Target: winged helix-turn-helix transcriptional regulator from the Terrabacteria group, possibly a single domain: MPKRQDDVLSGVLNDVLADKIIEVIQNDPKITQVELVKILNIPYRSLQRKMDEMKDSGRIERIGGKRYGHWKINE

Starting antibody Fv, with heavy (HC) and light (LC) chains each numbered sequentially: VH: EVQLVESGGGLVQPGGSLRLSCAASGFIILIDDVHWVRQSPGKGLEWVARILAIFGLIRYADSVKGRFTISADTSKNTAYLQMNSLRAEDTAIYYCSRQPRGPGPYLDYWGQGTLVTVSS VL: DIQMTQSPILLSASVGDRVTITCRASQDINNRLAWYQQRTNGSPRLLIYSTNKLHSGVPSRFSGSRSGTDFTLTISSLQPEDIADYYCQQYNRWPLTFGAGTKVEIK

Here is the predicted structure of the unmutated complex.
């Protein structure tokens, strides 16, 4: 049994998700959350919650409105 | 210790197929990106493909799209590059490499490489 | 695709010399630039990421800097073990692209 993979999934998904959100935004700053859900193949609510956390911590920022804005990475 | 070991290179005729393997140890390919990068005297280092298995994130260089397929067997901690419709310009040393956690994709560990020669 | 133009192609220097290698990006890549070393018959080895951050185990004589789209790798005091080819790589946009390389040799 590959116990390492199960342990890794339970403990690490949140960090990997944040890294990939940054990577996708870096390549396409105008990407919408709907498009990002399709790329990452995760539940919309999970993406929304994670991006809200990242906005609250200042790692990302929405510039402009939902329709015509873009993401800024603060690092 | 992080290691990547490529295998499966060899001599193949144009139009032929070859499957490369990248056996990883010291990290889990389910959650860390694995890349293929090739090197030839004429073109230097050329990025070929990326996979991140946990999210099914796959990308290819335009020069190999439709001909090459990257995949992973997470139970064996091994990535693969299936190369079909090979051409002389695909002749290169093929490396697999790891993209570390964090903002990437820069490549922190590389295997020893495996030589692919496409020649009549 | 972002083109990375690396210069010089060949650099001859003496042990102890300060060595500078330049890489120019064809468009803005922010700080998303890495440097690799490749010795004869070896694989690429990461030296620097994010323009100026030293990878673990890399000697402090290596450093990186940026002015706009011009990026520089500096070896403050060249050592015999630094004989190698050096490559820059941008990771701001897909596809990842590399410079053509700089061969460093000892006079």

All structures and outcomes here come from computational prediction, and none is measured.

## Trial 1

HC D33→W replaces a salt-bridge partner of target K20, and HC Q99→A removes a hydrogen-bond partner of target E23. When introduced into this binder, the changes are predicted to impair binding severely. No reliable pose emerges, plausibly because neither replacement can pair with these charges. The starting design remains the running best.

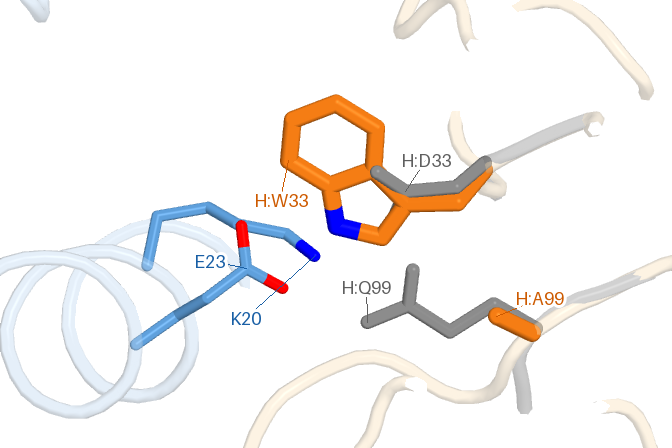
HC D33→W and Q99→A are overlaid on the earlier pose near target K20 and E23, with old side chains gray, new ones orange and target residues blue. Throughout, dashed lines are the polar contacts of just the one model drawn; the discussion ignores those that don't recur across predictions.

## Trial 2

HC G56→M alters a position without steady target contact, and LC R93→K replaces a residue lying against target N27. According to the prediction, the variant binds better, and it becomes the running best. LC K93 hydrogen-bonds to the backbone of target N27, while HC M56 still has no consistent contact. The shorter lysine may suit that backbone better, although neither change is tested alone.

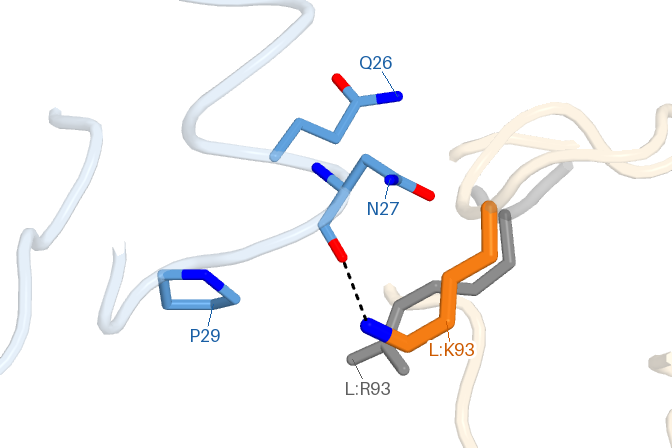
LC R93→K is shown with target Q26, N27 and P29.

## Trial 3

HC L57→Y replaces a leucine resting on target K20, I39 and L40, and LC N92→F replaces a residue that grazes target Q26 and N27. When these changes are modeled, the complex is stabilized, and both are carried forward.

HC Y57 keeps the leucine's contacts, reaches target V24 and hydrogen-bonds to E23. LC F92 lies against target Q26 and bonds to it through its own backbone. Elsewhere, the HC M56 backbone bonds to target N41, and HC F55 and P105 pick up contacts with target L40 and E23, respectively. Tyrosine probably suits its site by covering nonpolar side chains while offering a hydroxyl to an acid, though either change may contribute.

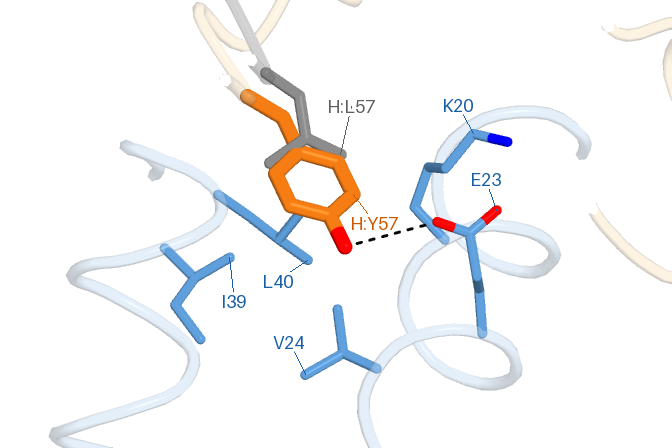
HC L57→Y is shown with target K20, E23, V24, I39 and L40.

## Trial 4

HC D33→E lengthens the acid paired with target K20, HC Y57→L restores the earlier leucine, and HC P105→L replaces a proline touching target E23. In the model, this variant probably binds far worse than the running best, and it is dropped. Its placement is uncertain. Leucine 57 was tolerated earlier, so an altered salt bridge or a looser CDR-H3 may add to the loss.

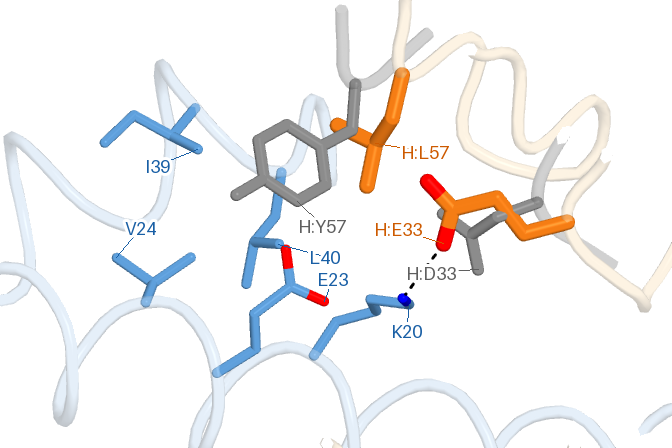
HC Y57→L and D33→E are shown with target K20, E23, V24, I39 and L40.

## Trial 5

HC I31→Y enlarges a residue that brushes target V12, L13 and V16, and HC Q99→Y replaces the amide bonded to target E23. The variant's predicted engagement with the target fades sharply, so neither change is kept. No dependable pose is found. As in trial 1, the glutamine's hydrogen bond may be missed, and the new rings could also crowd the target helix.

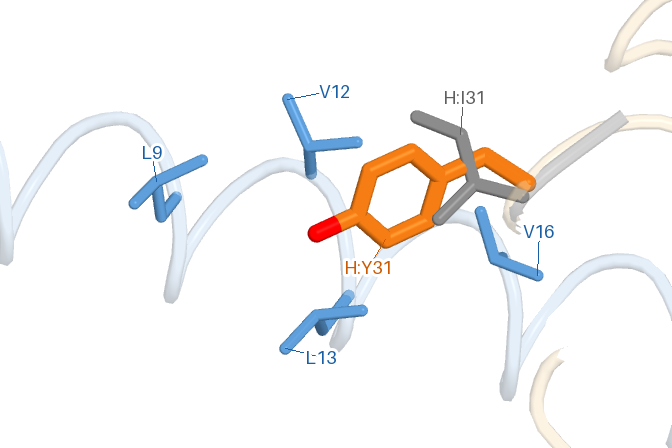
HC I31→Y is overlaid on the earlier pose beside target L9, V12, L13 and V16.

## Trial 6

HC D33→N neutralizes the partner of target K20. HC R101→S shortens an arginine that rests on target V16 and forms a salt bridge with D19. Together, the changes are predicted to impair binding greatly and are discarded. The model cannot place the antibody with confidence, perhaps because two charge pairs are removed at once.

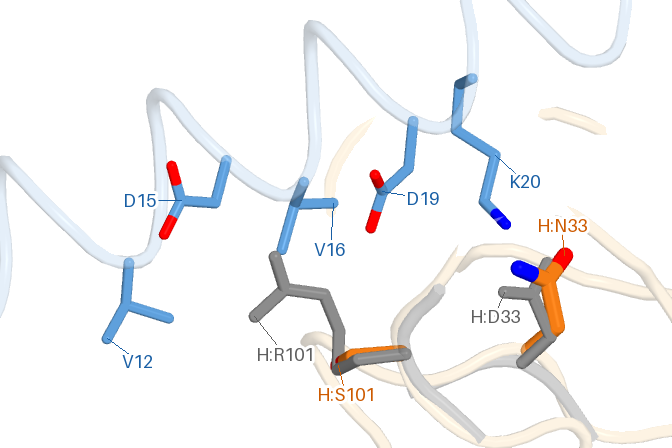
HC R101→S and D33→N are overlaid on the earlier pose near target V12, D15, V16, D19 and K20.

## Trial 7

HC F55→L replaces a ring that contacts target V16, L17, K20, L40 and I42. HC Y57→R replaces the neighboring ring, which contacts target K20, V24, I39 and L40 and bonds to E23. According to the prediction, the variant binds far worse, and the running best stands. With no trustworthy pose, one can only infer that nonpolar coverage shrinks and that arginine is unwelcome beside target K20.

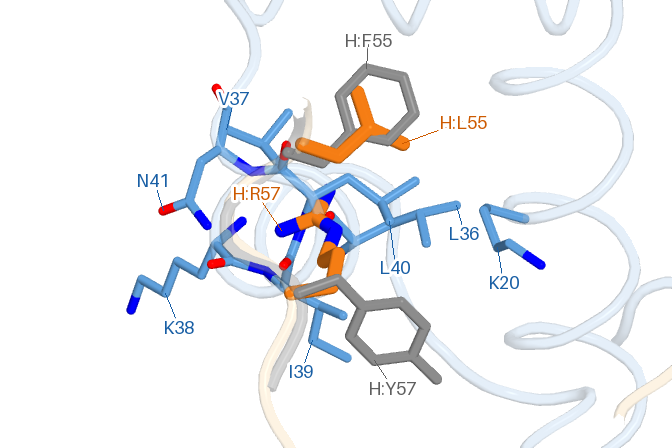
HC F55→L and Y57→R are overlaid on the earlier pose near target K20 and L36 through N41.

## Trial 8

HC R101→F replaces the arginine at target V16 and D19, and LC F92→S removes the ring lying on target Q26. When the pair is modeled, the complex is strongly destabilized, and both changes are set aside. The binding mode is unresolved. Phenylalanine cannot form the salt bridge and serine offers little packing surface, so either could be responsible.

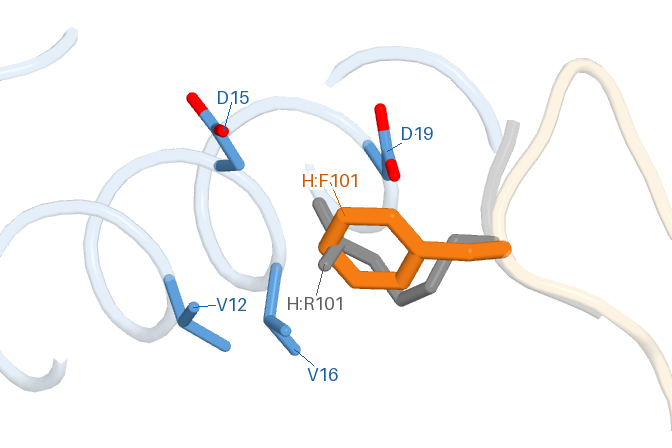
HC R101→F is overlaid on the earlier pose beside target V12, D15, V16 and D19.

## Trial 9

LC K93→Q replaces a lysine that now only skims target N27. LC W94→L replaces a ring that rests on N27 while its backbone bonds to that residue. The modeled variant probably binds worse and is not retained.

LC Q93 contacts target N27, and LC L94 keeps the backbone bond but loses the packing. HC Y57 also loses target E23 and L40, and HC F55 loses target K20. The tryptophan may therefore help seat the whole Fv, although its effect is not isolated.

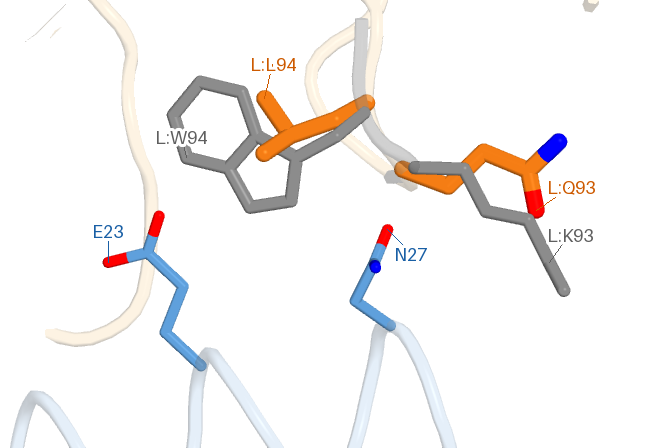
LC W94→L and K93→Q are shown with target E23 and N27.

## Trial 10

HC Y57→F removes the hydroxyl bonded to target E23, and LC K93→S shortens a residue in marginal contact with target N27. Predicted engagement with the target falls steeply, leaving the running best in place. No convincing pose forms. The hydroxyl may matter, but leucine gives a pose without one, so the contacts do not fully explain so large a loss.

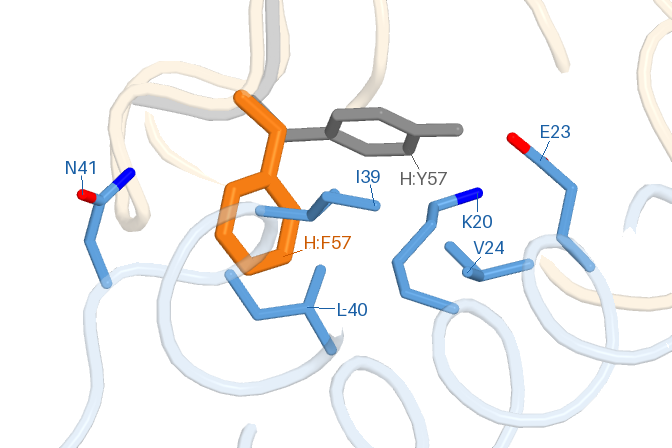
HC Y57→F is overlaid on the earlier pose near target K20, E23, V24, I39, L40 and N41.

## Trial 11

HC F55→Y adds a hydroxyl to the ring among target V16, L17, L40 and I42. HC R101→S removes the partner of target D19, and HC P105→R replaces the proline against target E23. When introduced together, they are predicted to weaken binding drastically, and none is kept. The pose is unreliable. A hydroxyl in a nonpolar patch, a lost salt bridge and a reshaped loop are all possible causes.

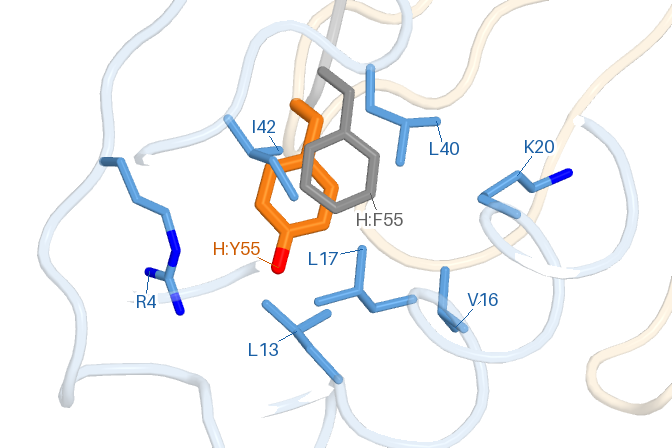
HC F55→Y is shown with target R4, L13, V16, L17, K20, L40 and I42.

## Trial 12

HC Q99→R replaces the amide bonded to target E23, and LC K93→T alters a light contact with target N27. LC R32→L removes an arginine that packs and hydrogen-bonds with target Q26 and pairs with E75. The prediction has this variant binding far worse than the running best, which stays. No clear pose results. Although arginine could complement target E23, it may be too long or be repelled by nearby target K20, and the LC changes may also contribute.

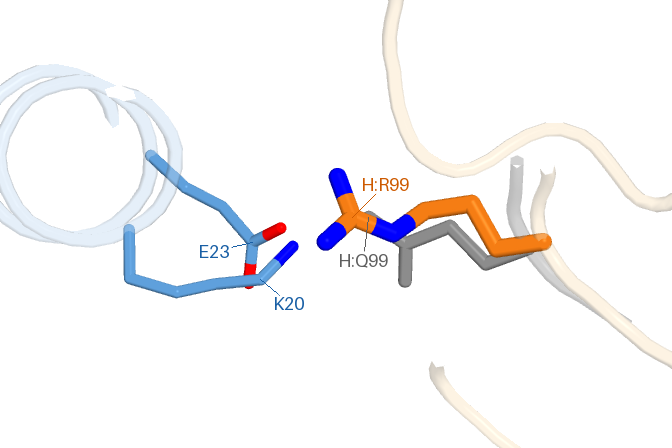
HC Q99→R is overlaid on the earlier pose beside target K20 and E23.

## Trial 13

HC D33→Y and R101→F put rings in place of the charged partners of target K20 and D19, respectively. When they are modeled, the complex is heavily destabilized, and the variant is dropped. It has no well-defined pose. As in trial 6, both salt bridges are forfeited, and aromatic bulk apparently does not compensate.

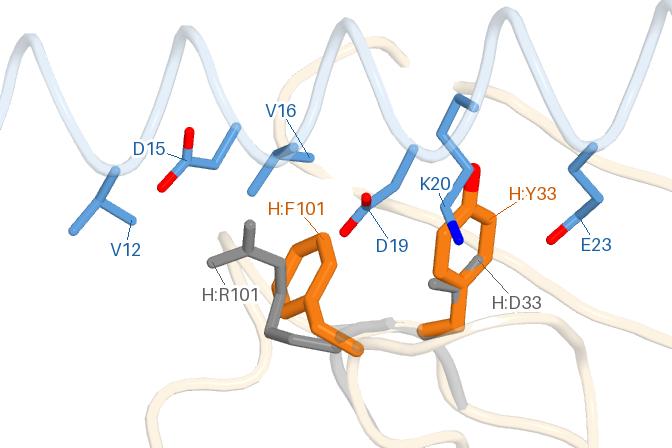
HC R101→F and D33→Y are overlaid on the earlier pose near target V12, D15, V16, D19, K20 and E23.

## Trial 14

HC Y57→N replaces the ring spanning target K20, E23, V24, I39 and L40, and LC F92→W enlarges the ring on target Q26. By computation, the variant probably binds worse, and it is not carried forward.

LC W92 preserves both the packing and the backbone bond, whereas HC N57 only just reaches target I39. The HC M56 bond to target N41 and the HC P105 contact with target E23 also disappear. Position 57 is thus the likelier cause, since asparagine is too small and polar to cover this patch.

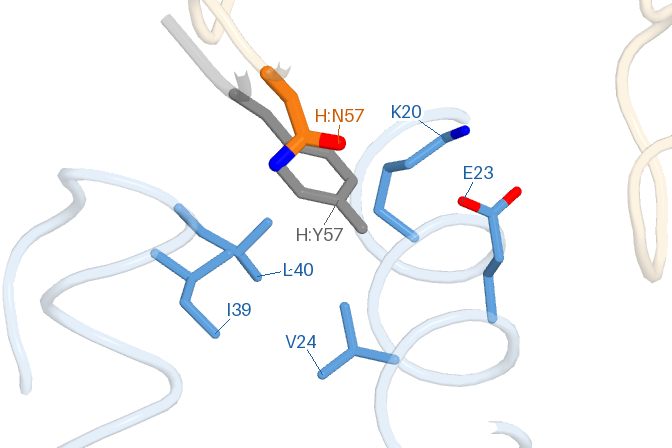
HC Y57→N is shown with target K20, E23, V24, I39 and L40.

## Trial 15

HC D33→E extends the partner of target K20, and HC P105→R replaces the proline contacting target E23. The variant's engagement is predicted to fade dramatically, so the running best is unchanged. No credible pose is obtained. Charge is conserved at position 33, which suggests that side-chain length there, the proline's constraint on the loop, or both are important.

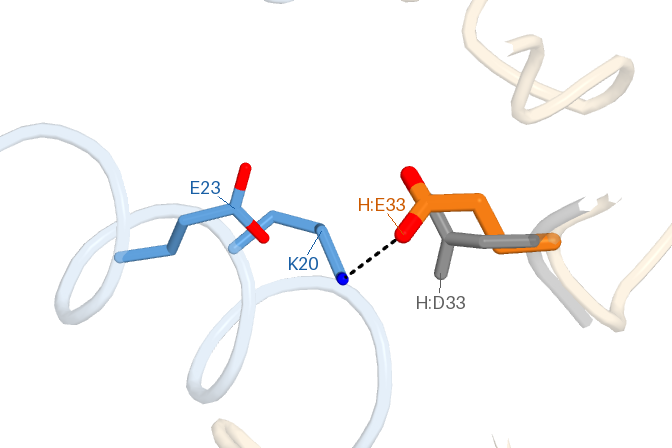
HC D33→E is shown with target K20 and E23.

## Trial 16

LC F92→L replaces the ring on target Q26, and LC K93→Y replaces the lysine at the edge of target N27. In this binder, the changes are predicted to impair binding, and neither is adopted.

LC L92 still touches target Q26, but its backbone bond shifts to N27, and LC W94 loses its own bond to N27. LC Y93 adds almost no contact. CDR-L3 appears to slip into a less favorable hydrogen-bonding arrangement.

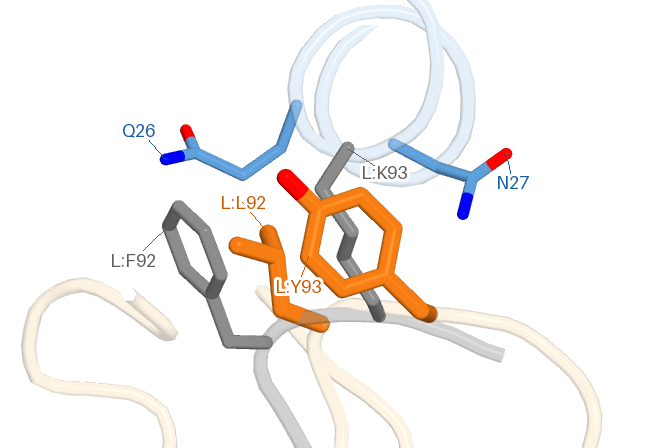
LC F92→L and K93→Y are shown with target Q26 and N27.

## Trial 17

HC I54→V trims a residue touching target L13, and HC G104→T adds a side chain where there is currently no steady contact. LC R32→M replaces the arginine engaging target Q26 and E75. According to the prediction, the variant binds better, and it becomes the running best.

HC V54 retains target L13, and HC T104 grazes target E23. LC M32 keeps the packing on target Q26 but gives up the hydrogen bond and salt bridge, which thus seem dispensable. The HC G102 backbone now bonds to target K20, and HC P103 rests on target D19, while HC F55 loses target K20 and HC P105 loses target E23. A reseated CDR-H3 may explain the gain, but no single change can be credited.

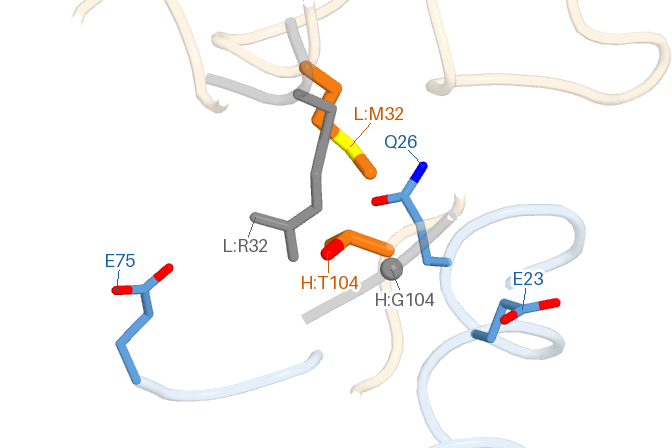
LC R32→M and HC G104→T are shown with target E23, Q26 and E75.

## Trial 18

HC L52→I alters the branching of a residue packed against target K20, and HC G102→R replaces the glycine whose backbone bonds to that lysine. When these are modeled, the complex is severely destabilized, and both are discarded. No secure pose remains. Arginine may distort the loop or repel the lysine, and isoleucine may fit less well.

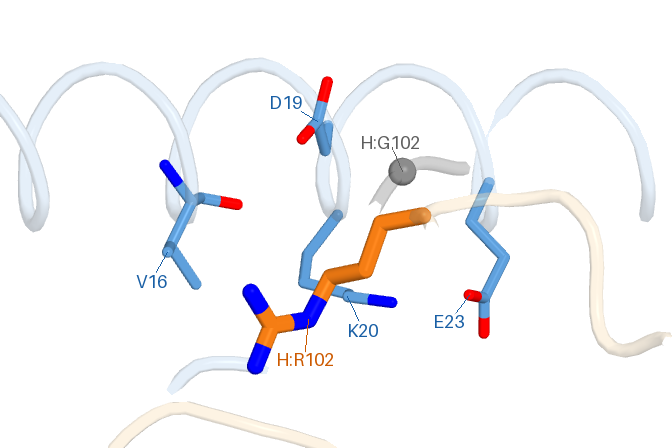
HC G102→R is overlaid on the earlier pose near target V16, D19, K20 and E23.

## Overall best design

The trial 17 variant is the overall best, with a confidently modeled interface and far better predicted binding than the start. It carries HC I54→V, G56→M, L57→Y and G104→T, and LC R32→M, N92→F and R93→K.

Final sequence: VH: EVQLVESGGGLVQPGGSLRLSCAASGFIILIDDVHWVRQSPGKGLEWVARILAVFMYIRYADSVKGRFTISADTSKNTAYLQMNSLRAEDTAIYYCSRQPRGPTPYLDYWGQGTLVTVSS VL: DIQMTQSPILLSASVGDRVTITCRASQDINNMLAWYQQRTNGSPRLLIYSTNKLHSGVPSRFSGSRSGTDFTLTISSLQPEDIADYYCQQYFKWPLTFGAGTKVEIK

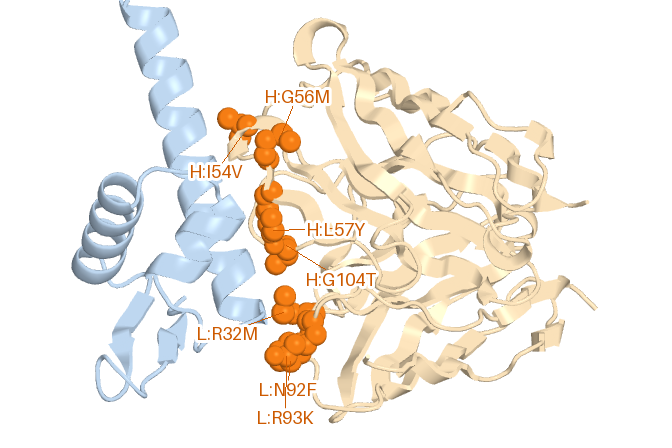
The final complex is shown with the target pale blue, the binder pale orange and side chains that differ from the start as orange spheres.

## What the predictions favor

Because changes are always combined, preferences at single positions remain inferences.

At target K20 and E23, the predictions favor complementary polar partners: the short acid HC D33 for K20, and HC R50 and Q99 for E23. Every variant altering HC D33 or Q99 fares far worse. So does every variant altering HC R101, although its early salt bridge to target D19 is not among the final contacts.

The target's nonpolar patch favors hydrophobic cover from CDR-H2. HC V54 meets target L13, and HC F55 covers target V16, L17, L40 and I42. HC Y57 covers target V24, I39 and L40 while bonding to E23, and the HC 55 and 56 backbones bond to target N41.

Target Q26 and N27 favor broad side chains supported by backbone hydrogen bonds, as LC F92 and W94 provide. LC M32 adds packing on Q26, and LC K93 bonds to the N27 backbone.

CDR-H3 appears best left compact, with HC G102 bonding to target K20, HC P103 against target D19, I22 and E23, and HC P105 retained. The predictions argue against losing the central polar partners, replacing the rings at HC 55 and 57 or LC 92 and 94 with smaller residues, and adding positive charge beside target K20.